Target: DUF3574 domain-containing protein from Actinomycetes

Target sequence: MLTRKTRSRIVASAAVLAVAAGTPQAYAALDGRPTPSSQAKSATVARGKPYINTRLYFGTGRPDGKPPVSDKQFLTFVDKHVTPKFPSGLTIQRGRGQWRDQDGRIGREGSYELSVLYPVSEARVHDADIEKIRSTYKRIFDQESVLRTDDNERADF

Starting binder sequence: SSSLFDFDLDFLPFKDEDLSKEQQEELKKAFNEFSKVLSEDEMDEVMDIAKEFFLNLMDAGKKMSDEIQQKLIDKMRKYVEKKRQ

Here is the predicted structure of the unmutated complex.
């Protein structure tokens, strides 16, 4: 009975993956310290340092006819709850979520992708930070989910 | 909802620079007082009143003056009065 909001937001969050058009992506530089290695590997084979790239996908639709999350509201949330935990920087892309419901109609909402890079060595601390960010966004903006993806990447600044 | 409740304002969408520490403490005190007389569901509704007030304030480009904060508190008190009738 109480799942209408959940199904819509989950579908919209997944559709954010199709959105790269319209906002240039800018990376904040992250300064990774090289790790001494017992296997002195070639720099051309293993450029960069091991990082995690976490992407969060924020839906903007709200239940019960409430106005959607505005750009100003979203950026205020980021300033308060995200940037202080990732002072080296983050990247935000604005996008559109789209999905097809069981009736064949196309649902749409604005969305945000937020990307942070952090060293693998800091993964435990930032996991807790990210889970707090997800729960806080859901509570403030009446969302049932915030999609999270994690990729292991090598990053060079 | 008890008098031991340490009310956390994380559900409100404001930047720390937008509210003084005194303003934040006043809001915490108000929510704590409401929690003593409201059910859990009624408390959720009064918290929603505050969330929507802040969201509208941000979209209007207005900051939380003491006068505006008193308007919010009065709006929440009117909700509480209505539920007690």
């Amino acid at each position: 009975m109480l799942t209408r909001k959940t199904r819509s937001r989950i579908v919209a969050s997944a559709a954010v993956l199709a959105v790269a058009a319209g906002t240039p992506q800018a990376y904040a530089a992250l300064d990774g310290r090289p790790t001494p290695s017992s296997q002195a590997k070639s720099a051309t084979v293993a450029r960069g340092k091991p990082y995690i790239n976490t992407r969060l996908y924020f839906g903007t639709g709200r239940p019960d006819g409430k106005p959607p999350v505005s750009d100003k509201q979203f950026l205020t949330f980021v300033d308060k709850h995200v940037t202080p935990k990732f002072p080296s920087g983050l990247t935000i892309q604005r996008g559109r979520g789209q999905w097809r419901d069981q009736d064949g109609r196309i649902g749409r909402e604005g969305s945000y992708e937020l990307s942070v890079l952090y060293p693998v060595s800091e993964a435990r601390v930032h996991d807790a930070d990210i889970e707090k960010i997800r729960s806080t966004y859901k509570r403030i903006f009446d969302q049932e989910s915030v999609l999270r993806t994690d990729d292991n990447e090598r990053a060079d600044f | 909802s008890s008098s031991l409740f340490d009310f956390d304002l994380d559900f409100l969408p404001f930047k720390d620079e937008d509210l003084s520490k005194e303003q934040q403490e006043e809001l915490k005190k108000a929510f704590n007082e409401f929690s003593k007389v409201l059910s859990e569901d009624e408390m959720d509704e009064v918290m929603d009143i505050a969330k929507e007030f802040f969201l509208n304030l941000m979209d209007a480009g207005k900051k939380m003056s003491d006068e505006i904060q008193q308007k919010l508190i009065d709006k929440m008190r009117k909700y509480v009065e209505k539920k007690r009738q």

All structures and effects on binding described here were computed, not measured.

## Step 1

The binder mutations D10S, K51H and M58L were predicted to impair binding. In the starting design, the first baseline, D10 formed a salt bridge with target K132, and M58 lay against target Q73 and T76. Binder K51 hydrogen-bonded to the target's R139 backbone, rested on I140 and paired with D142. The variant could not be placed reliably, possibly because serine and a mostly neutral histidine cannot sustain the salt bridges.

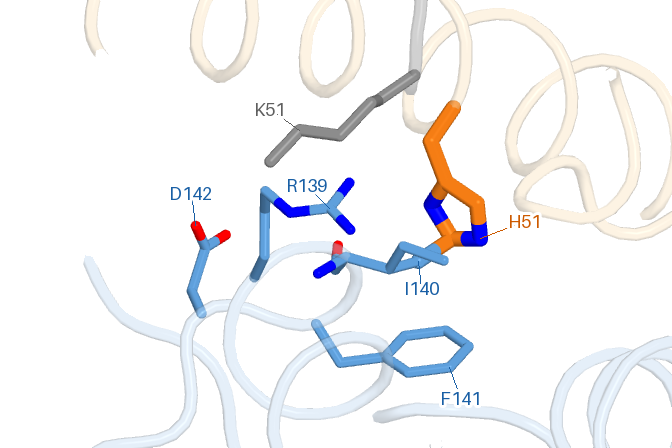
K51H beside target R139, I140, F141 and D142, with the old side chain gray, the new one orange and target residues blue. Only one of the repeated predictions is pictured each time, with dashes for its possible hydrogen bonds; a bond that most other predictions lack is treated as absent in the text.

## Step 2

With D10W, K15H and D16F, computed binding went down. Binder K15 had contacted target T76 and formed a salt bridge with D79, while binder D16 only grazed target K80. No dependable pose emerged; trading these loop charges for rings may have removed useful pairings, including that with target K132.

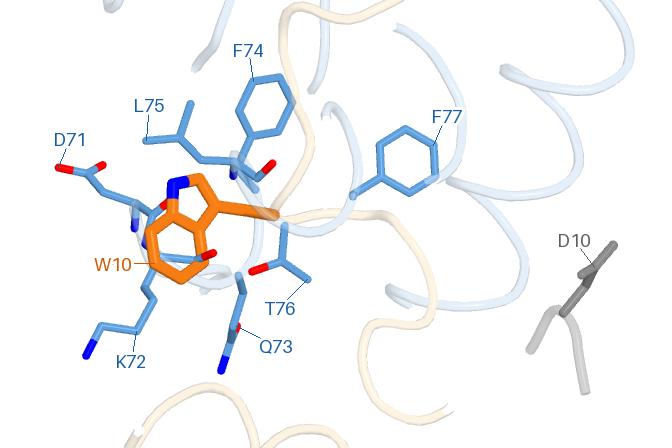
D10W, superposed on the baseline pose, with target residues D71 to F77.

## Step 3

The predicted effect of D10N, F11R, K51L and D59K was negative, and the binding mode was uncertain. Binder F11 had leaned on target R139, so arginine there could have been repelled. The other mutations removed the charges facing target K132 and D142 and the carboxylate that hydrogen-bonded to target S70 and Q73.

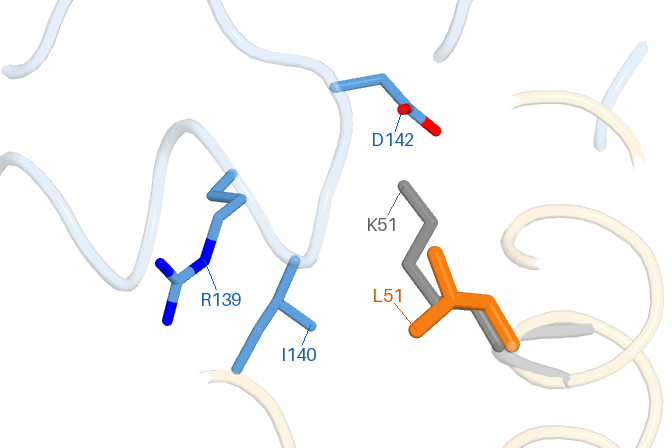
K51L, superposed on the baseline pose, near target R139, I140 and D142.

## Step 4

F14Y and M58I raised computed binding sharply, giving a new baseline. Binder Y14 kept a hydrogen bond to target K80 and added packing against it. I58, in the binder's second helix, reached target K72 as well as Q73 and T76, while binder K15 stopped packing against target D79. Both new side chains plausibly fitted the nonpolar stems of these lysines, but their contributions were not separated.

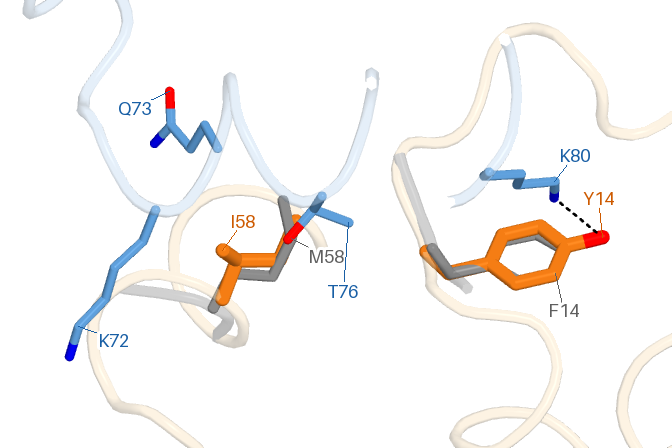
M58I and F14Y with target K72, Q73, T76 and K80.

## Step 5

Adding F11V, F34Y, G61D and Q69F was predicted to improve binding, and all were carried into the baseline. Binder V11 still touched target R139, and D61, in the loop after the second helix, gained a salt bridge with target K72. Binder positions 34 and 69 made no lasting target contact before or after, and binder E52 moved away from both target K66 and the like-charged D142. The new ion pair was a plausible, unisolated contributor.

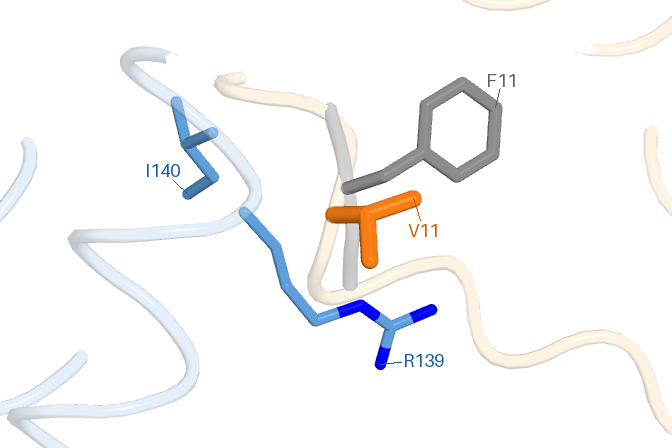
F11V next to target R139 and I140.

## Step 6

The variant with V11F, Y14F, L55I and I58M was expected to be a much weaker binder. It undid earlier mutations facing target R139, K80 and K72, and reshaped binder L55, which had nestled against target Q73 and F141. No reliable complex was obtained, suggesting that hydrophobic character alone was insufficient at these positions.

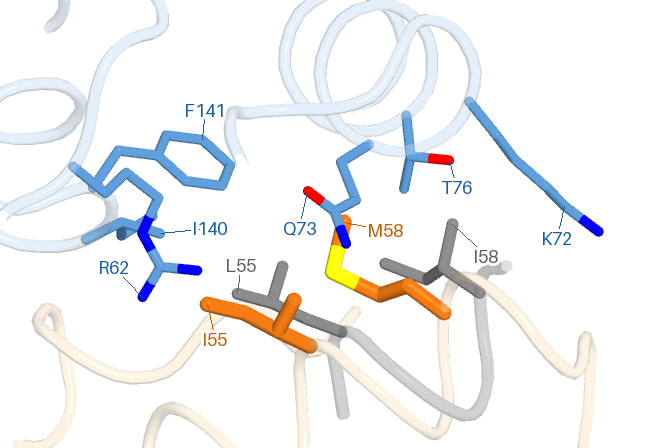
I58M and L55I among target R62, K72, Q73, T76, I140 and F141.

## Step 7

Computed binding fell steeply with I58T and D61W. Both original residues had engaged target K72, one by packing and the other by charge. Threonine offers less nonpolar surface and tryptophan no charge, which may explain why the pose became uncertain.

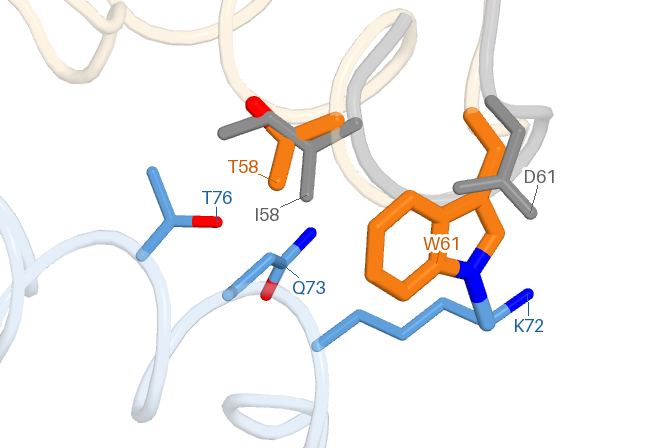
I58T and D61W with target K72, Q73 and T76.

## Step 8

V11F and I58M alone were predicted to impair binding. Each position kept its target partners, but binder L55 lost target F141, and binder E52 again approached the like-charged target D142. The longer side chains may have subtly altered how the helix sat. The milder decline than in step 6 suggested that Y14F, L55I or both had carried an additional cost.

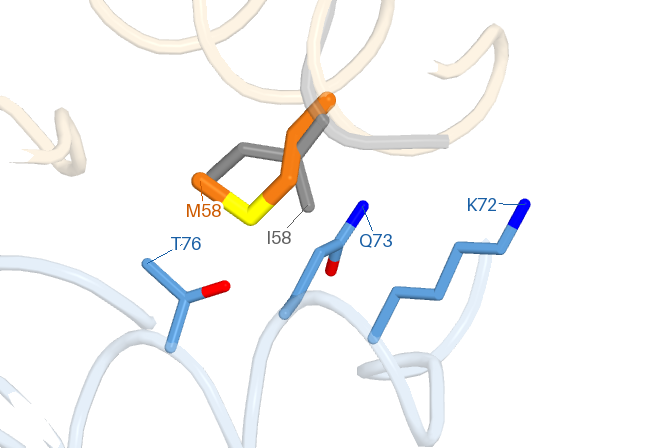
I58M against target K72, Q73 and T76.

## Step 9

For K51L and I58D, the predicted effect was strongly negative, with no trustworthy placement of the binder. Leucine could not replace the salt bridge to target D142 or a side-chain hydrogen bond to the R139 backbone. Aspartate at binder position 58, despite nearby target K72, probably suited this packing site poorly.

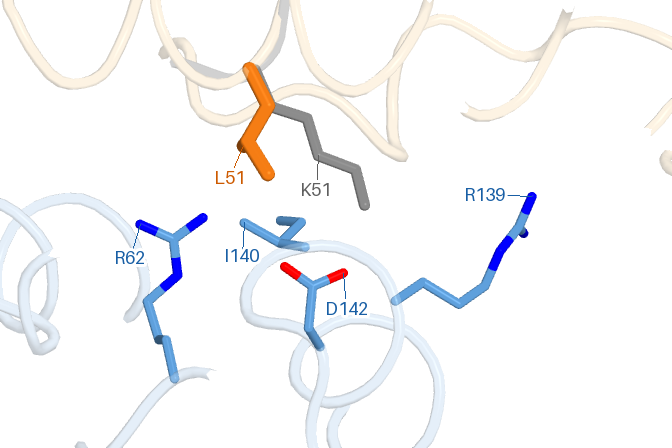
K51L, superposed on the baseline pose, with target R62, R139, I140 and D142.

## Step 10

K51W with D61E was expected to give a far weaker binder. Glutamate preserved the charge that had paired with target K72, whereas tryptophan put an uncharged ring in place of the partner of target D142. K51W was therefore the likelier cause, although the pose was too uncertain to confirm this.

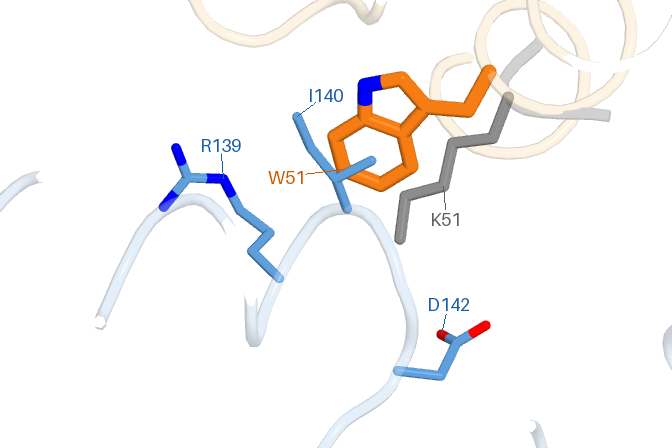
K51W near target R139, I140 and D142.

## Step 11

V11T, K51R and E52R lowered computed binding markedly. Binder T11 and R51 both touched target R139, but R51 lacked lysine's backbone hydrogen bond, I140 packing and D142 salt bridge. Binder R52 lost the pairing with target R62, and binder D16 its salt bridge with target K80. New backbone hydrogen bonds, from binder D10 and L12 to target H81 and K80 respectively, did not compensate. Positive charge alone seemed insufficient at position 51.

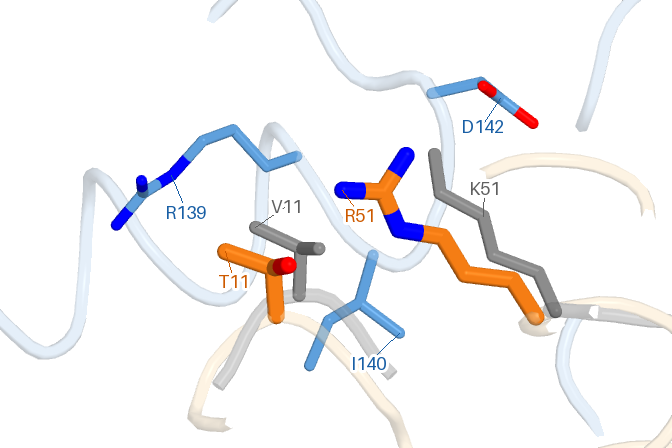
K51R and V11T with target R139, I140 and D142.

## Step 12

Together, V11W, K15S, K51W and L55D were predicted to impair binding severely. The binding mode was unresolved. Beyond the loss of binder K51, an aspartate replaced the leucine beside target F141, where charge would probably be unwelcome, and the loop residues facing target R139 and T76 changed considerably in size.

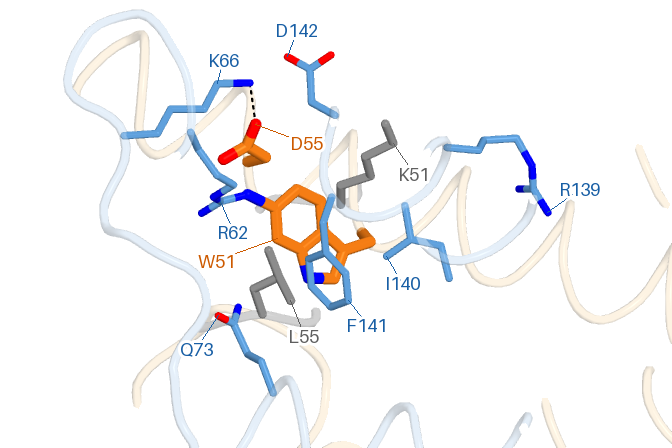
K51W and L55D with target R62, K66, Q73 and R139 to D142.

## Step 13

Computed binding dropped substantially after K51F, I58D and D59G, and no credible pose remained. Binder D59 had hydrogen-bonded to target S70 and Q73, with a backbone hydrogen bond to K72. Glycine removed its side chain and may have loosened the helix, on top of changes at positions 51 and 58 resembling those of step 9.

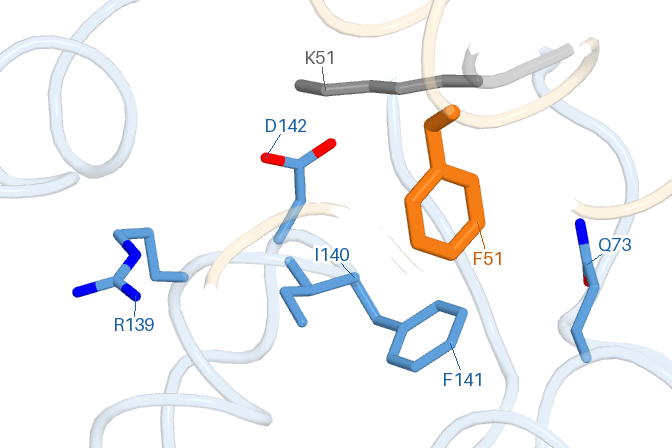
K51F with target Q73 and R139 to D142.

## Step 14

The combination of Y14W, K15I, E52S and L55G had a large negative predicted effect. The binder shifted, and W14 lay against target K80 without the earlier backbone hydrogen bond. I15 and S52 lost target T76 and R62 respectively, while G55 left target F141 and only brushed Q73. Binder K51 was retained, so it appeared unable to hold the original pose without these surrounding contacts.

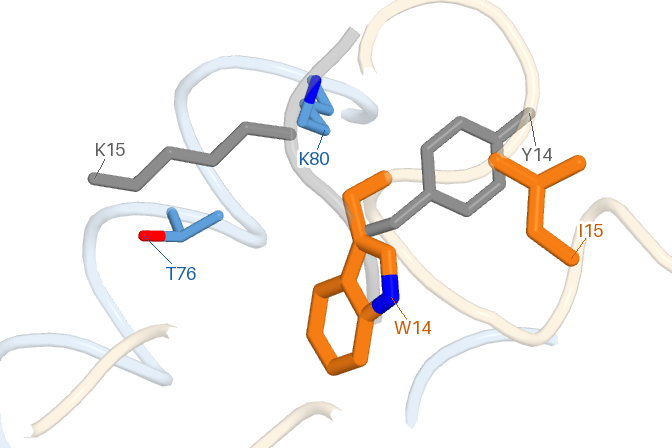
Y14W and K15I near target T76 and K80.

## Step 15

A much weaker binder was expected from D48W, K51W and E52D. The original residues had formed salt bridges along the second helix with target K66, D142 and R62, respectively. The variant had no well-defined pose; any relief of repulsion between binder D48 and target D142 was presumably outweighed by removing charges and shortening the acid at position 52.

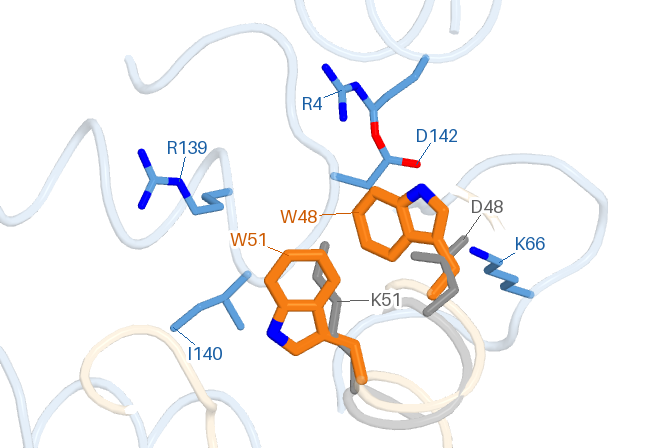
K51W and D48W with target R4, K66, R139, I140 and D142.

## Step 16

V11K, K15V, I49V and I58P were predicted to impair binding greatly, and the complex could not be modelled with confidence. Proline may have distorted the helix where it met target K72, Q73 and T76, and binder K11 introduced a like charge at the position facing target R139. Binder K15 had touched target T76, whereas I49 had no stable target contact.

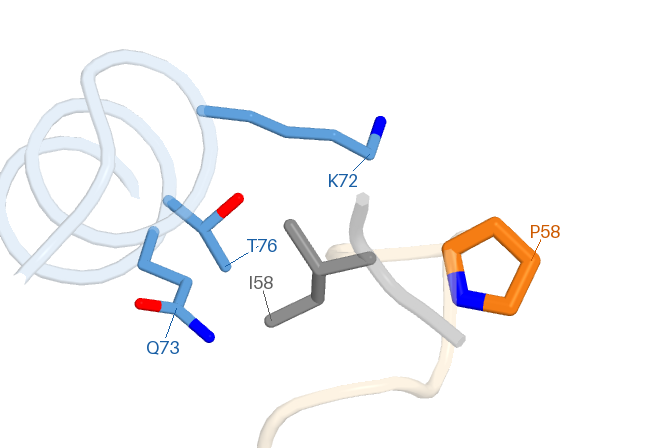
I58P beside target K72, Q73 and T76.

## Step 17

With K15R, M47V and A60K, computed binding went up, and the variant became the baseline. Binder R15 rested on target T76 as lysine had, and positions 47 and 60 still made no persistent target contact. Binder D8 newly packed against target R139, but the mutated residues' own contacts did not explain the gain.

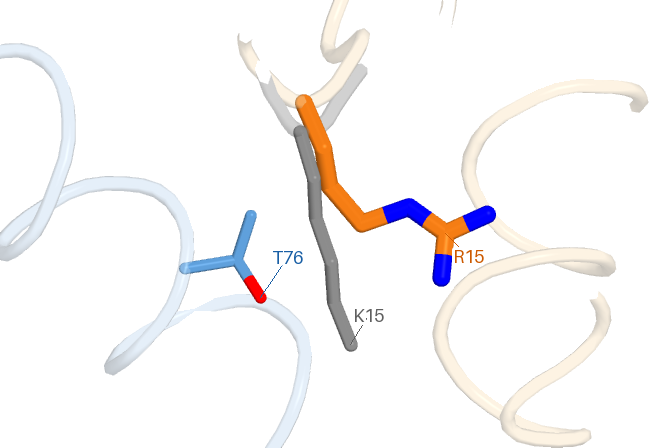
K15R next to target T76.

## Final design and target preferences

The best design combined the mutations of steps 4, 5 and 17. It was expected to be a far stronger binder than the starting design, and its interface was modelled with confidence.

Final binder sequence: SSSLFDFDLDVLPYRDEDLSKEQQEELKKAFNEYSKVLSEDEMDEVVDIAKEFFLNLIDKDKKMSDEIFQKLIDKMRKYVEKKRQ

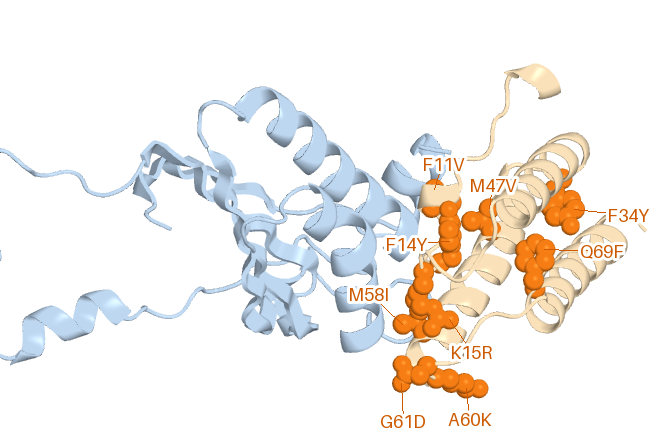
The final complex, with the target pale blue, the binder pale orange and side chains that differ from the start shown as orange spheres.

The predictions favored acidic binder residues opposite the target's basic ones: D8 facing K132 and R139, D10 facing K132, D48 facing K66, E52 facing R62 and D61 facing K72. Binder D59 added hydrogen bonds around target S70 and Q73. Lysine was preferred at binder position 51, where it paired with target D142 and hydrogen-bonded to the R139 and I140 backbone. Every variant replacing it had lower computed binding, although each also carried other mutations.

For packing, the predictions favored aliphatic side chains on the binder's second helix, with L55 against target Q73 and F141 and I58 against K72, Q73 and T76. In the binder's loop, they favored a compact V11 on target R139, Y14 on K80 and a long basic residue at position 15 on T76, with P13 remaining on I140. They argued against polar residues or proline at position 58, charge or glycine at 55, positive charge at 11, and bulky rings in place of salt-bridging residues. Because mutations were always tested in groups, these individual preferences remained inferences.